# Mutating a minibinder against a Fastidiosibacteraceae solute-binding protein

The target is a solute-binding protein family 3/N-terminal domain-containing protein from Fastidiosibacteraceae.

Target sequence: MRGLKFSVILLSMGMVYASAQTQYTVDYALGDYYYPYVNQHENNKGCLTEFVTKVFKSQGVNLGEIKWLPWSVAMKSLAYGASPSVSFPWSYTKERAQKYLYSDALYTKSAYIWVLNDDKQSYIDFKSLQGAKVCVPQGYGAYGKLADMFTQKTATRITVLTMQDCFSQLKAKRVTAVYAGDDALENIAHIKDGVTLFTKAFVADQQTHYLIAAKDQTGSAKLISLFNNGLKAMKFNPDLYCNFDKQ

Starting binder: MKKRDLTEEELKELKKLLPDDVNLKDEDGPGPVLIPLKNGRERVIFIYKDPSDKKYKAVEYERPIK

This is the structural model for those sequences.
């Protein structure tokens, strides 16, 4: 009977010390101007940023540094951080999956071809986009039929730094269209009356969005596993968390 | 972390540190330039072209050499 008490006490003390000495830290590499999800200038840095942070925290992973980078740089920087890093949100491509590990799905959203309101009857499908200039920010992907049209040169990709710049180009009629999500107008507050200037002409595709980490960085697989465990345990998904108002 | 414009001279010198087959028009931009520093650290430099002013810019920071 005395040996059982002795063994339990020693195991408990050992386990406590081991747990207290190991902490996981994650850095983020993020772009700006992706309201409501990721935004440098919001107190919570965007609702998706806050959600991701809560998911990691539930798994004992603390947020370290957020590197605010052009989106075109943010993904590539993941392999070159001082600490293990993630970026979000990102759509899947076969090419990206060769270099990056993907979390479980965060959410799925439609992407649209946006045009000037006066042009909405002229641009109703991909056939009507033949010969068009379509703006896609640097570091953003194009997918589905639009990607095929860029490869085949039946439409021309116009690349600018930010989504805000894309809509400035559209307003100036320097491009025919912008490839963007349904919440794009919320990212272009610098253009007054955007709701009267721009319209969604048609649905281009649907994309599932993920959290990613670099395959070539030590600790990435563990971060993805911890994140997925926390995500599965959450009662809310990112869409519910990001929606504070009804419709 | 530091963001800055690159002079033409700086861009020319940084290009020498990139692989010959790097395409600066790549939509994702070129991979980083890694410059060793004293004290077991290195500088990480990403180059991108800002379409709004058509200038090449750098984002740079330091990390421990792995």
């Amino acid at each position: 009977m005395r040996g059982l008490k002795f063994s339990v006490i020693l195991l408990s003390m050992g386990m406590v010390y081991a747990s207290a000495q190991t902490q996981y830290t994650v850095d983020y590499a993020l772009g700006d101007y992706y309201y409501p999800y990721v935004n440098q200038h919001e107190n919570n840095k965007g609702c998706l940023t806050e959600f991701v942070t809560k998911v990691f925290k539930s798994q004992g992973v603390n947020l370290g540094e957020i590197k605010w980078l052009p989106w075109s740089v943010a993904m590539k920087s993941l392999a070159y951080g001082a600490s293990p890093s993630v970026s979000f949100p990102w759509s899947y491509t076969k090419e990206r999956a060769q270099k990056y590990l993907y979390s479980d799905a965060l959410y799925t959203k439609s992407a649209y071809i946006w045009v000037l309101n006066d042009d909405k009857q002229s641009y109703i499908d991909f056939k009507s986009l033949q010969g068009a200039k379509v703006c896609v920010p640097q570091g953003y992907g194009a997918y589905g039929k639009l990607a095929d049209m860029f490869t085949q040169k039946t439409a021309t990709r116009i690349t600018v730094l930010t989504m805000q710049d894309c809509f400035s180009q559209l307003k100036a009629k320097r491009v025919t269209a912008v490839y963007a999500g349904d919440d794009a107008l919320e990212n272009i507050a610098h253009i007054k009356d955007g709701v009267t200037l721009f319209t969604k002409a048609f649905v281009a595709d649907q994309q599932t969005h993920y959290l990613i980490a670099a395959k070539d960085q030590t600790g990435s697989a563990k971060l993805i596993s911890l994140f997925n465990n926390g995500l599965k345990a959450m009662k809310f998904n990112p869409d519910l968390y990001c929606n504070f108002d009804k419709q | 972390m530091k963001k800055r414009d690159l002079t033409e001279e700086e861009l020319k010198e940084l290009k020498k540190l990139l692989p010959d087959d790097v395409n600066l028009k790549d939509e994702d931009g070129p991979g980083p330039v890694l410059i060793p520093l004293k004290n077991g650290r290195e500088r990480v430099i990403f180059i991108y072209k800002d379409p709004s002013d058509k200038k090449y810019k750098a984002v740079e920071y330091e990390r421990p050499i792995k």

All structures and changes in binding described here come from prediction, not experiment.

## The sheet facing target Tyr80

The first mutant is L34F, in the binder's second strand, where Leu34 rests against target Tyr80. It is predicted to bind worse than the starting binder, which remains the baseline. No reliable placement emerges, so there are no new contacts to inspect, though a rigid ring may be too bulky here.

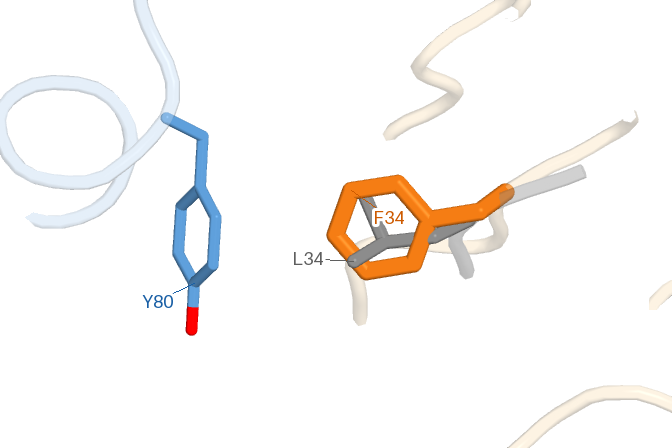
L34F beside target Tyr80, with the old side chain in gray, the new one in orange and the target in blue. Here and below, any dashes link polar atoms that lie close in one sampled model; the discussion ignores those that don't recur across predictions.

L34M swaps the same leucine for a flexible, unbranched side chain. Predicted binding is about the same, so Leu34 stays. Methionine still meets target Tyr80, and added contacts elsewhere, such as binder Val44 against that ring, bring no clear benefit. Similar size and hydrophobicity probably explain the tolerance.

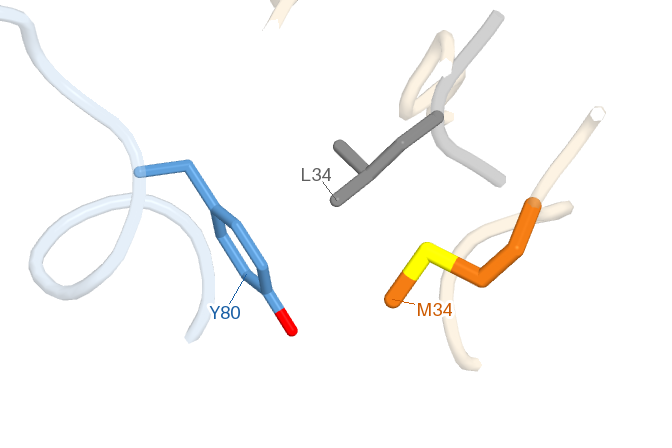
L34M next to target Tyr80.

Y61W changes a fourth-strand tyrosine that lies against target Lys67 and Tyr80 and hydrogen-bonds to the latter's backbone. The mutant is predicted to bind better and becomes the baseline. Trp61 keeps those interactions and also reaches target Ser77, while binder Val44 settles against target Tyr80. The indole likely covers more surface while still offering a hydrogen-bond donor.

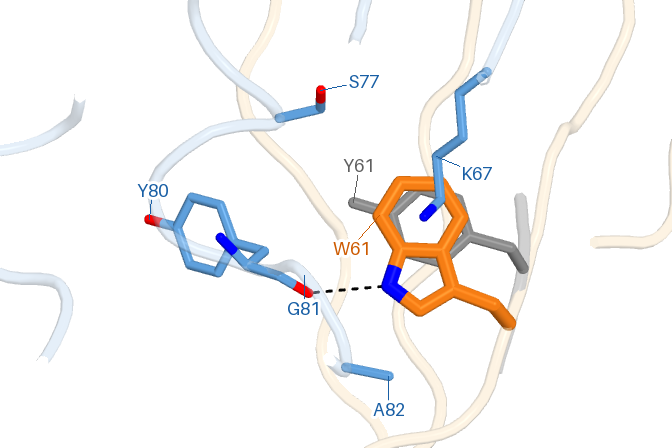
Y61W among target Lys67, Ser77 and Tyr80.

Next is D26W/G31E/W61E/R63F. Binder Asp26 and Gly31 only graze target Gln138 and Lys76, respectively. Binder Trp61 holds the contacts just described, and Arg63 hydrogen-bonds to the backbone of target Ala79 while lying along Tyr80, Gly81 and Ala82. The combination is predicted to bind worse and is dropped. Trp26 gains contacts with target Gln138, Thr159 and Val160, and Glu31 forms a salt bridge with target Lys76. However, Glu61 has no lasting contact and Phe63 lacks arginine's hydrogen bond, so the fourth-strand losses plausibly outweigh the gains.

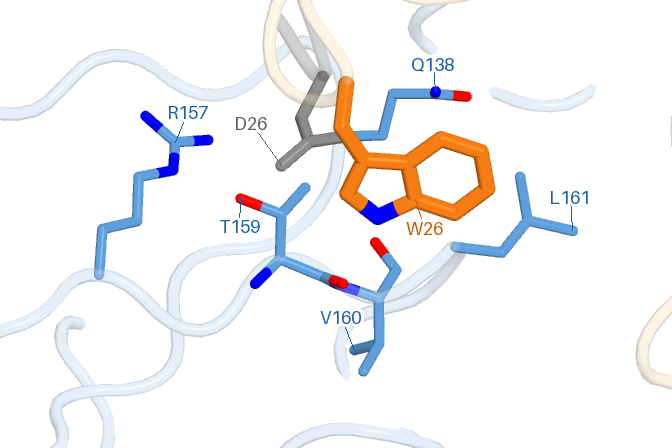
D26W with target Gln138, Thr159 and Val160.

## The loop and sheet around target Lys76

P30A replaces a binder loop proline that brushes target Lys76 and Gln138. With alanine, the design is predicted to bind better, and the mutation is carried forward. Ala30 makes no persistent contact, so contacts don't explain the gain. Removing the proline ring may let the loop relax.

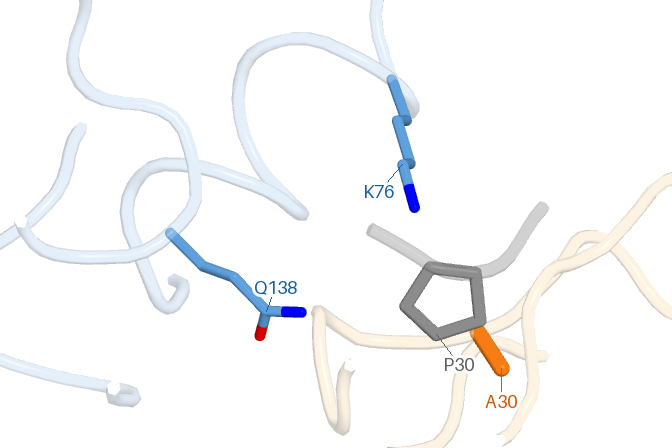
P30A near target Lys76 and Gln138.

M1E/D28N/F46V/E62I spans several patches. Binder Met1 touches target Lys67 and Leu69, while Asp28 hydrogen-bonds to target Ser72 and Lys76, pairs with that lysine's charge and touches Gln138. Binder Phe46 sits against target Val73, Lys76, Ser77 and Tyr80, and Glu62 skims target Ala82. This mutant is predicted to bind far worse, and the baseline stands. It cannot be placed with confidence. Shrinking Phe46 and neutralizing Asp28 are reasonable suspects, but neither is tested alone.

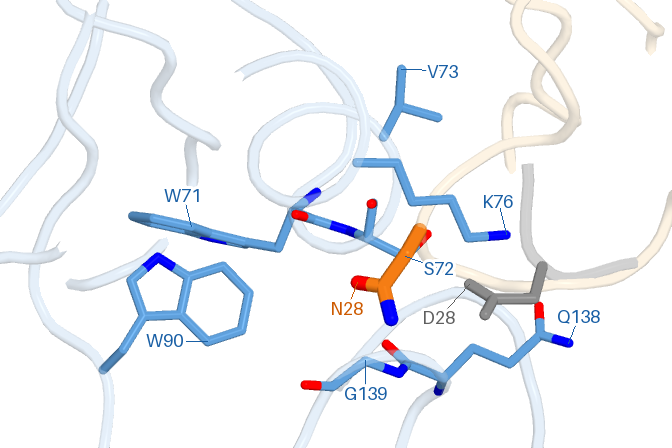
D28N, overlaid on the earlier design's pose, near target Ser72, Lys76 and Gln138.

F46W/R63N alters that same phenylalanine along with the arginine bonded to the backbone of target Ala79. Predicted binding is far worse, so neither is kept. Trp46 touches the same residues as before, and Asn63 hydrogen-bonds to the backbone of target Tyr80 and Ala82 but loses the packing against Tyr80 and Gly81. The larger ring may crowd the target's helix, or asparagine may be too short to replace arginine.

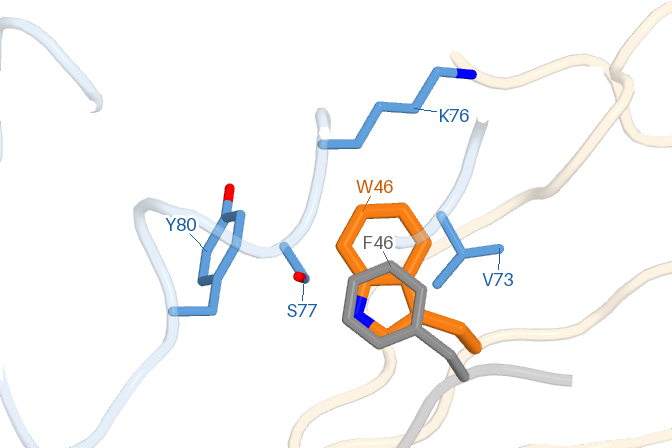
F46W against target Val73, Lys76, Ser77 and Tyr80.

## Target Tyr80 and the Gln138 loop

In D21E/E27P/K49Y/R63I, binder Asp21 starts with no stable contact, Glu27 and Lys49 lightly touch target Gln138 and Leu161, respectively, and Arg63 runs along target Ala79 to Ala82. The mutant is predicted to bind worse and is set aside. Pro27 makes a backbone hydrogen bond with target Gln138, which Tyr49 only grazes. Ile63 still meets target Tyr80 and Gly81, but its side chain cannot hydrogen-bond to Ala79, a possible source of the loss.

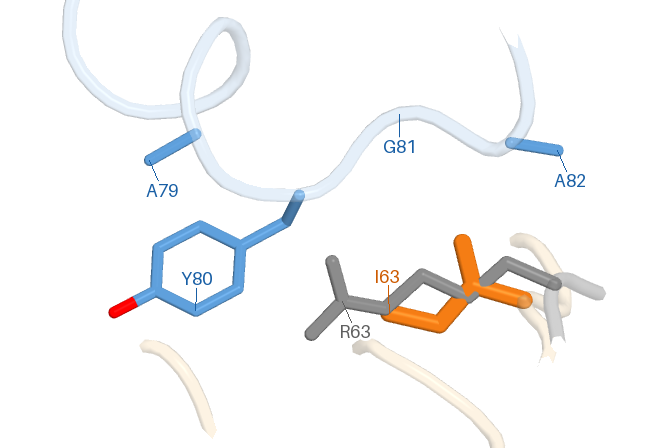
R63I alongside target Ala79, Tyr80, Gly81 and Ala82.

V44F/W61L changes binder Val44, which touches target Tyr80, and Trp61, which spans target Lys67, Ser77 and Tyr80. The pair is predicted to bind far worse, leaving the baseline unchanged. Both new side chains reach Tyr80, but Leu61 loses target Ser77 and the backbone hydrogen bond. That fits a need for a large ring with a donor, although crowding by Phe44 could contribute.

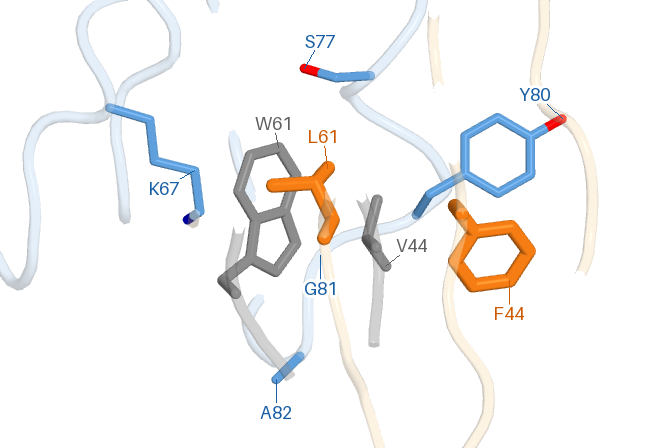
V44F/W61L around target Lys67, Ser77 and Tyr80.

P32V/K49Y replaces a second-strand proline resting on target Tyr80 and the lysine skimming target Leu161. This design is predicted to bind better and takes over as the baseline. Val32 keeps the Tyr80 contact, while Tyr49 only brushes target Gln138 and Leu161. Binder Glu27 gains a salt bridge to target Arg157, and a backbone hydrogen bond to target Lys76 shifts from binder Gly29 to Ala30. Valine's preference for strands may help seat the adjoining loop, but either mutation could be responsible.

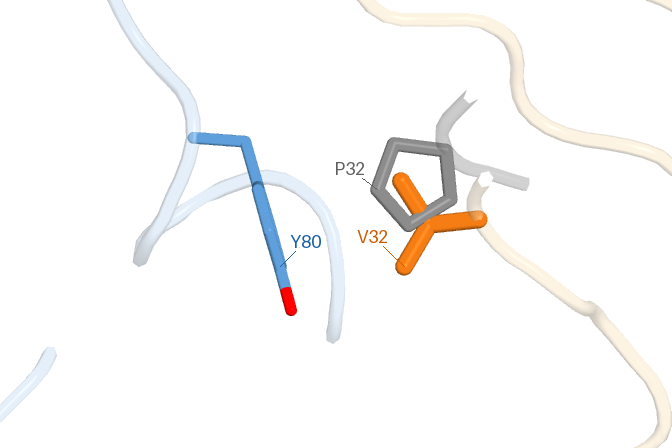
P32V beside target Tyr80.

## The loops facing target Arg157 and Asp165

K3F/E27P/K38P/S52T mostly involves loops. Binder Lys3 hydrogen-bonds to the backbone of target Trp68, and Glu27 pairs with target Arg157 and bonds backbone to backbone with Gly139. Binder Lys38 has no regular partner, and Ser52 hardly reaches target Asp165. The set is predicted to bind better, and all of it joins the baseline.

Phe3 now lies against target Leu69. Pro27 gives up the salt bridge but keeps the Gly139 bond and the packing against Arg157, while Pro38 stays unengaged. Thr52 presses against target Asp165 and hydrogen-bonds to both it and the Leu161 backbone. Those bonds and the hydrophobic contact at Phe3 are plausible contributors, though they can't be separated. Since E27P and K49Y both appear in improved designs, R63I looks the likelier culprit in D21E/E27P/K49Y/R63I.

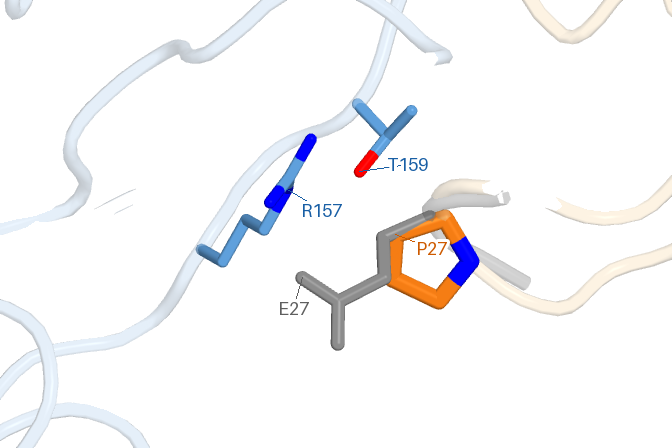
E27P with target Arg157 and Thr159.

D28W/G29T changes binder Asp28, whose backbone hydrogen-bonds to target Lys76, and Gly29, which grazes target Ser72, Lys76 and Gln138. It is predicted to bind worse and is discarded. Trp28 loses that bond and only skims target Gly139, Tyr140 and Arg157, while Thr29 finds no lasting partner. Bulkier residues probably distort this turn.

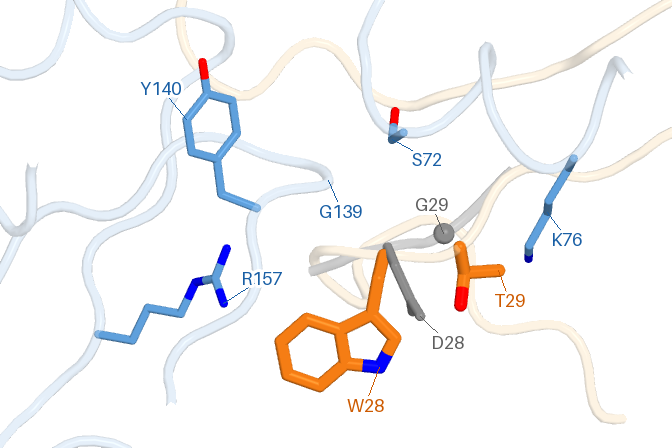
D28W/G29T amid target Ser72, Lys76, Gly139, Tyr140 and Arg157.

## The binder's third strand and adjoining loop

In M1T/L34I/F46Y/K66T, binder Met1 starts on target Lys67 and Leu69, Leu34 on target Tyr80, and Phe46 on the patch from target Val73 to Tyr80. Binder Lys66 brushes target Gly81, Ala82 and Gln217. The mutant is predicted to bind far worse, so the baseline holds. Ile34 and Tyr46 keep their predecessors' contacts, and Tyr46 adds a hydrogen bond to the backbone of target Lys76. However, both termini loosen, and binder Ala30 loses its own bond to Lys76. The extra hydroxyl may disturb a snug site, but the other mutations could matter as much.

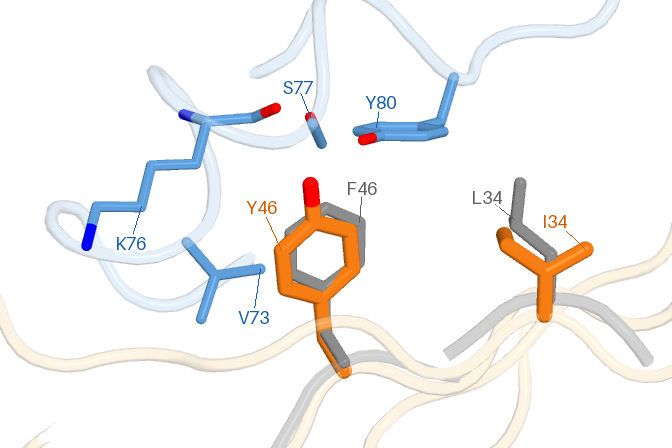
L34I/F46Y facing target Val73, Lys76, Ser77 and Tyr80.

I47V trims a third-strand isoleucine with no consistent target contact. Predicted binding is essentially unchanged, and Ile47 is retained. Valine doesn't engage the target either, which likely explains the indifference.

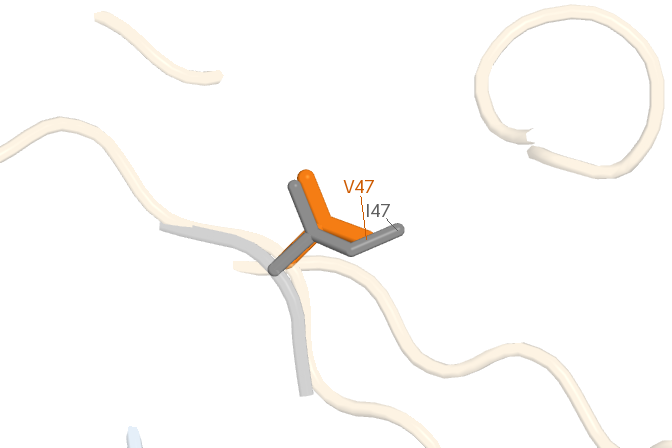
I47V, with no target residue near enough to draw.

V32T/T52D alters binder Val32, on target Tyr80, and Thr52, which hydrogen-bonds to target Leu161 and Asp165. The result is predicted to bind far worse and is not adopted. Asp52 loses those bonds and puts a negative charge beside Asp165, making repulsion a likely cause. The more polar Thr32 may add to the cost: it still touches target Tyr80, but binder Trp61 no longer rests on that ring.

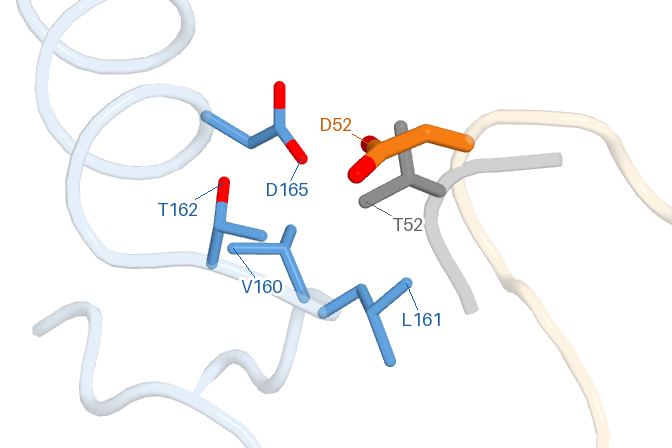
T52D near target Val160, Leu161, Thr162 and Asp165.

## The whole interface

The best design carries K3F/E27P/P30A/P32V/K38P/K49Y/S52T/Y61W. It is predicted to bind far better than the starting binder, with a confidently modelled interface.

Final sequence: MKFRDLTEEELKELKKLLPDDVNLKDPDGAGVVLIPLPNGRERVIFIYYDPTDKKYKAVEWERPIK

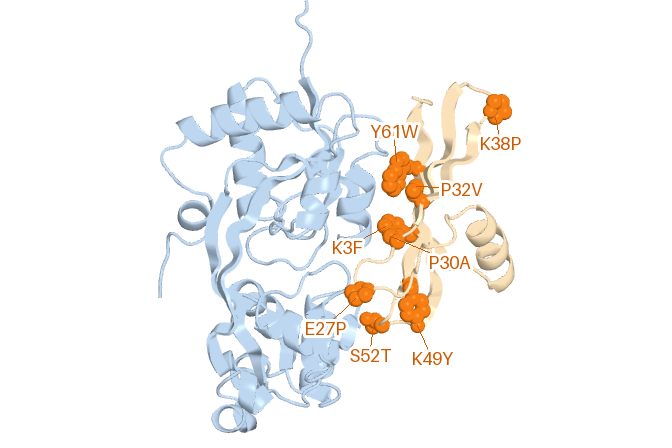
The final complex, with the target in pale blue, the binder in pale orange and the mutated side chains as orange spheres.

The predictions favor a hydrophobic sheet face around target Tyr80, built from binder Val32, Leu34 and Val44, with Phe46 against the neighboring target helix. Beside it, they favor side chains that both pack and donate a hydrogen bond to the target's backbone: tryptophan at binder position 61 and arginine at 63.

At the edges, the favored design covers target Leu69 with nonpolar Met1, Phe3 and Val59, sets Pro51 against target Thr159 to Leu161, and offers target Asp165 a neutral hydroxyl from Thr52. The binder loop from Pro27 to Ala30 holds target Gly139 and Lys76 through backbone hydrogen bonds.

The predictions argue against phenylalanine at binder position 34. With less certainty, because these mutations came in groups, they also argue against replacing Phe46 or Arg63, putting leucine or glutamate at 61, adding bulk at 28 and 29, or placing an acidic side chain next to target Asp165.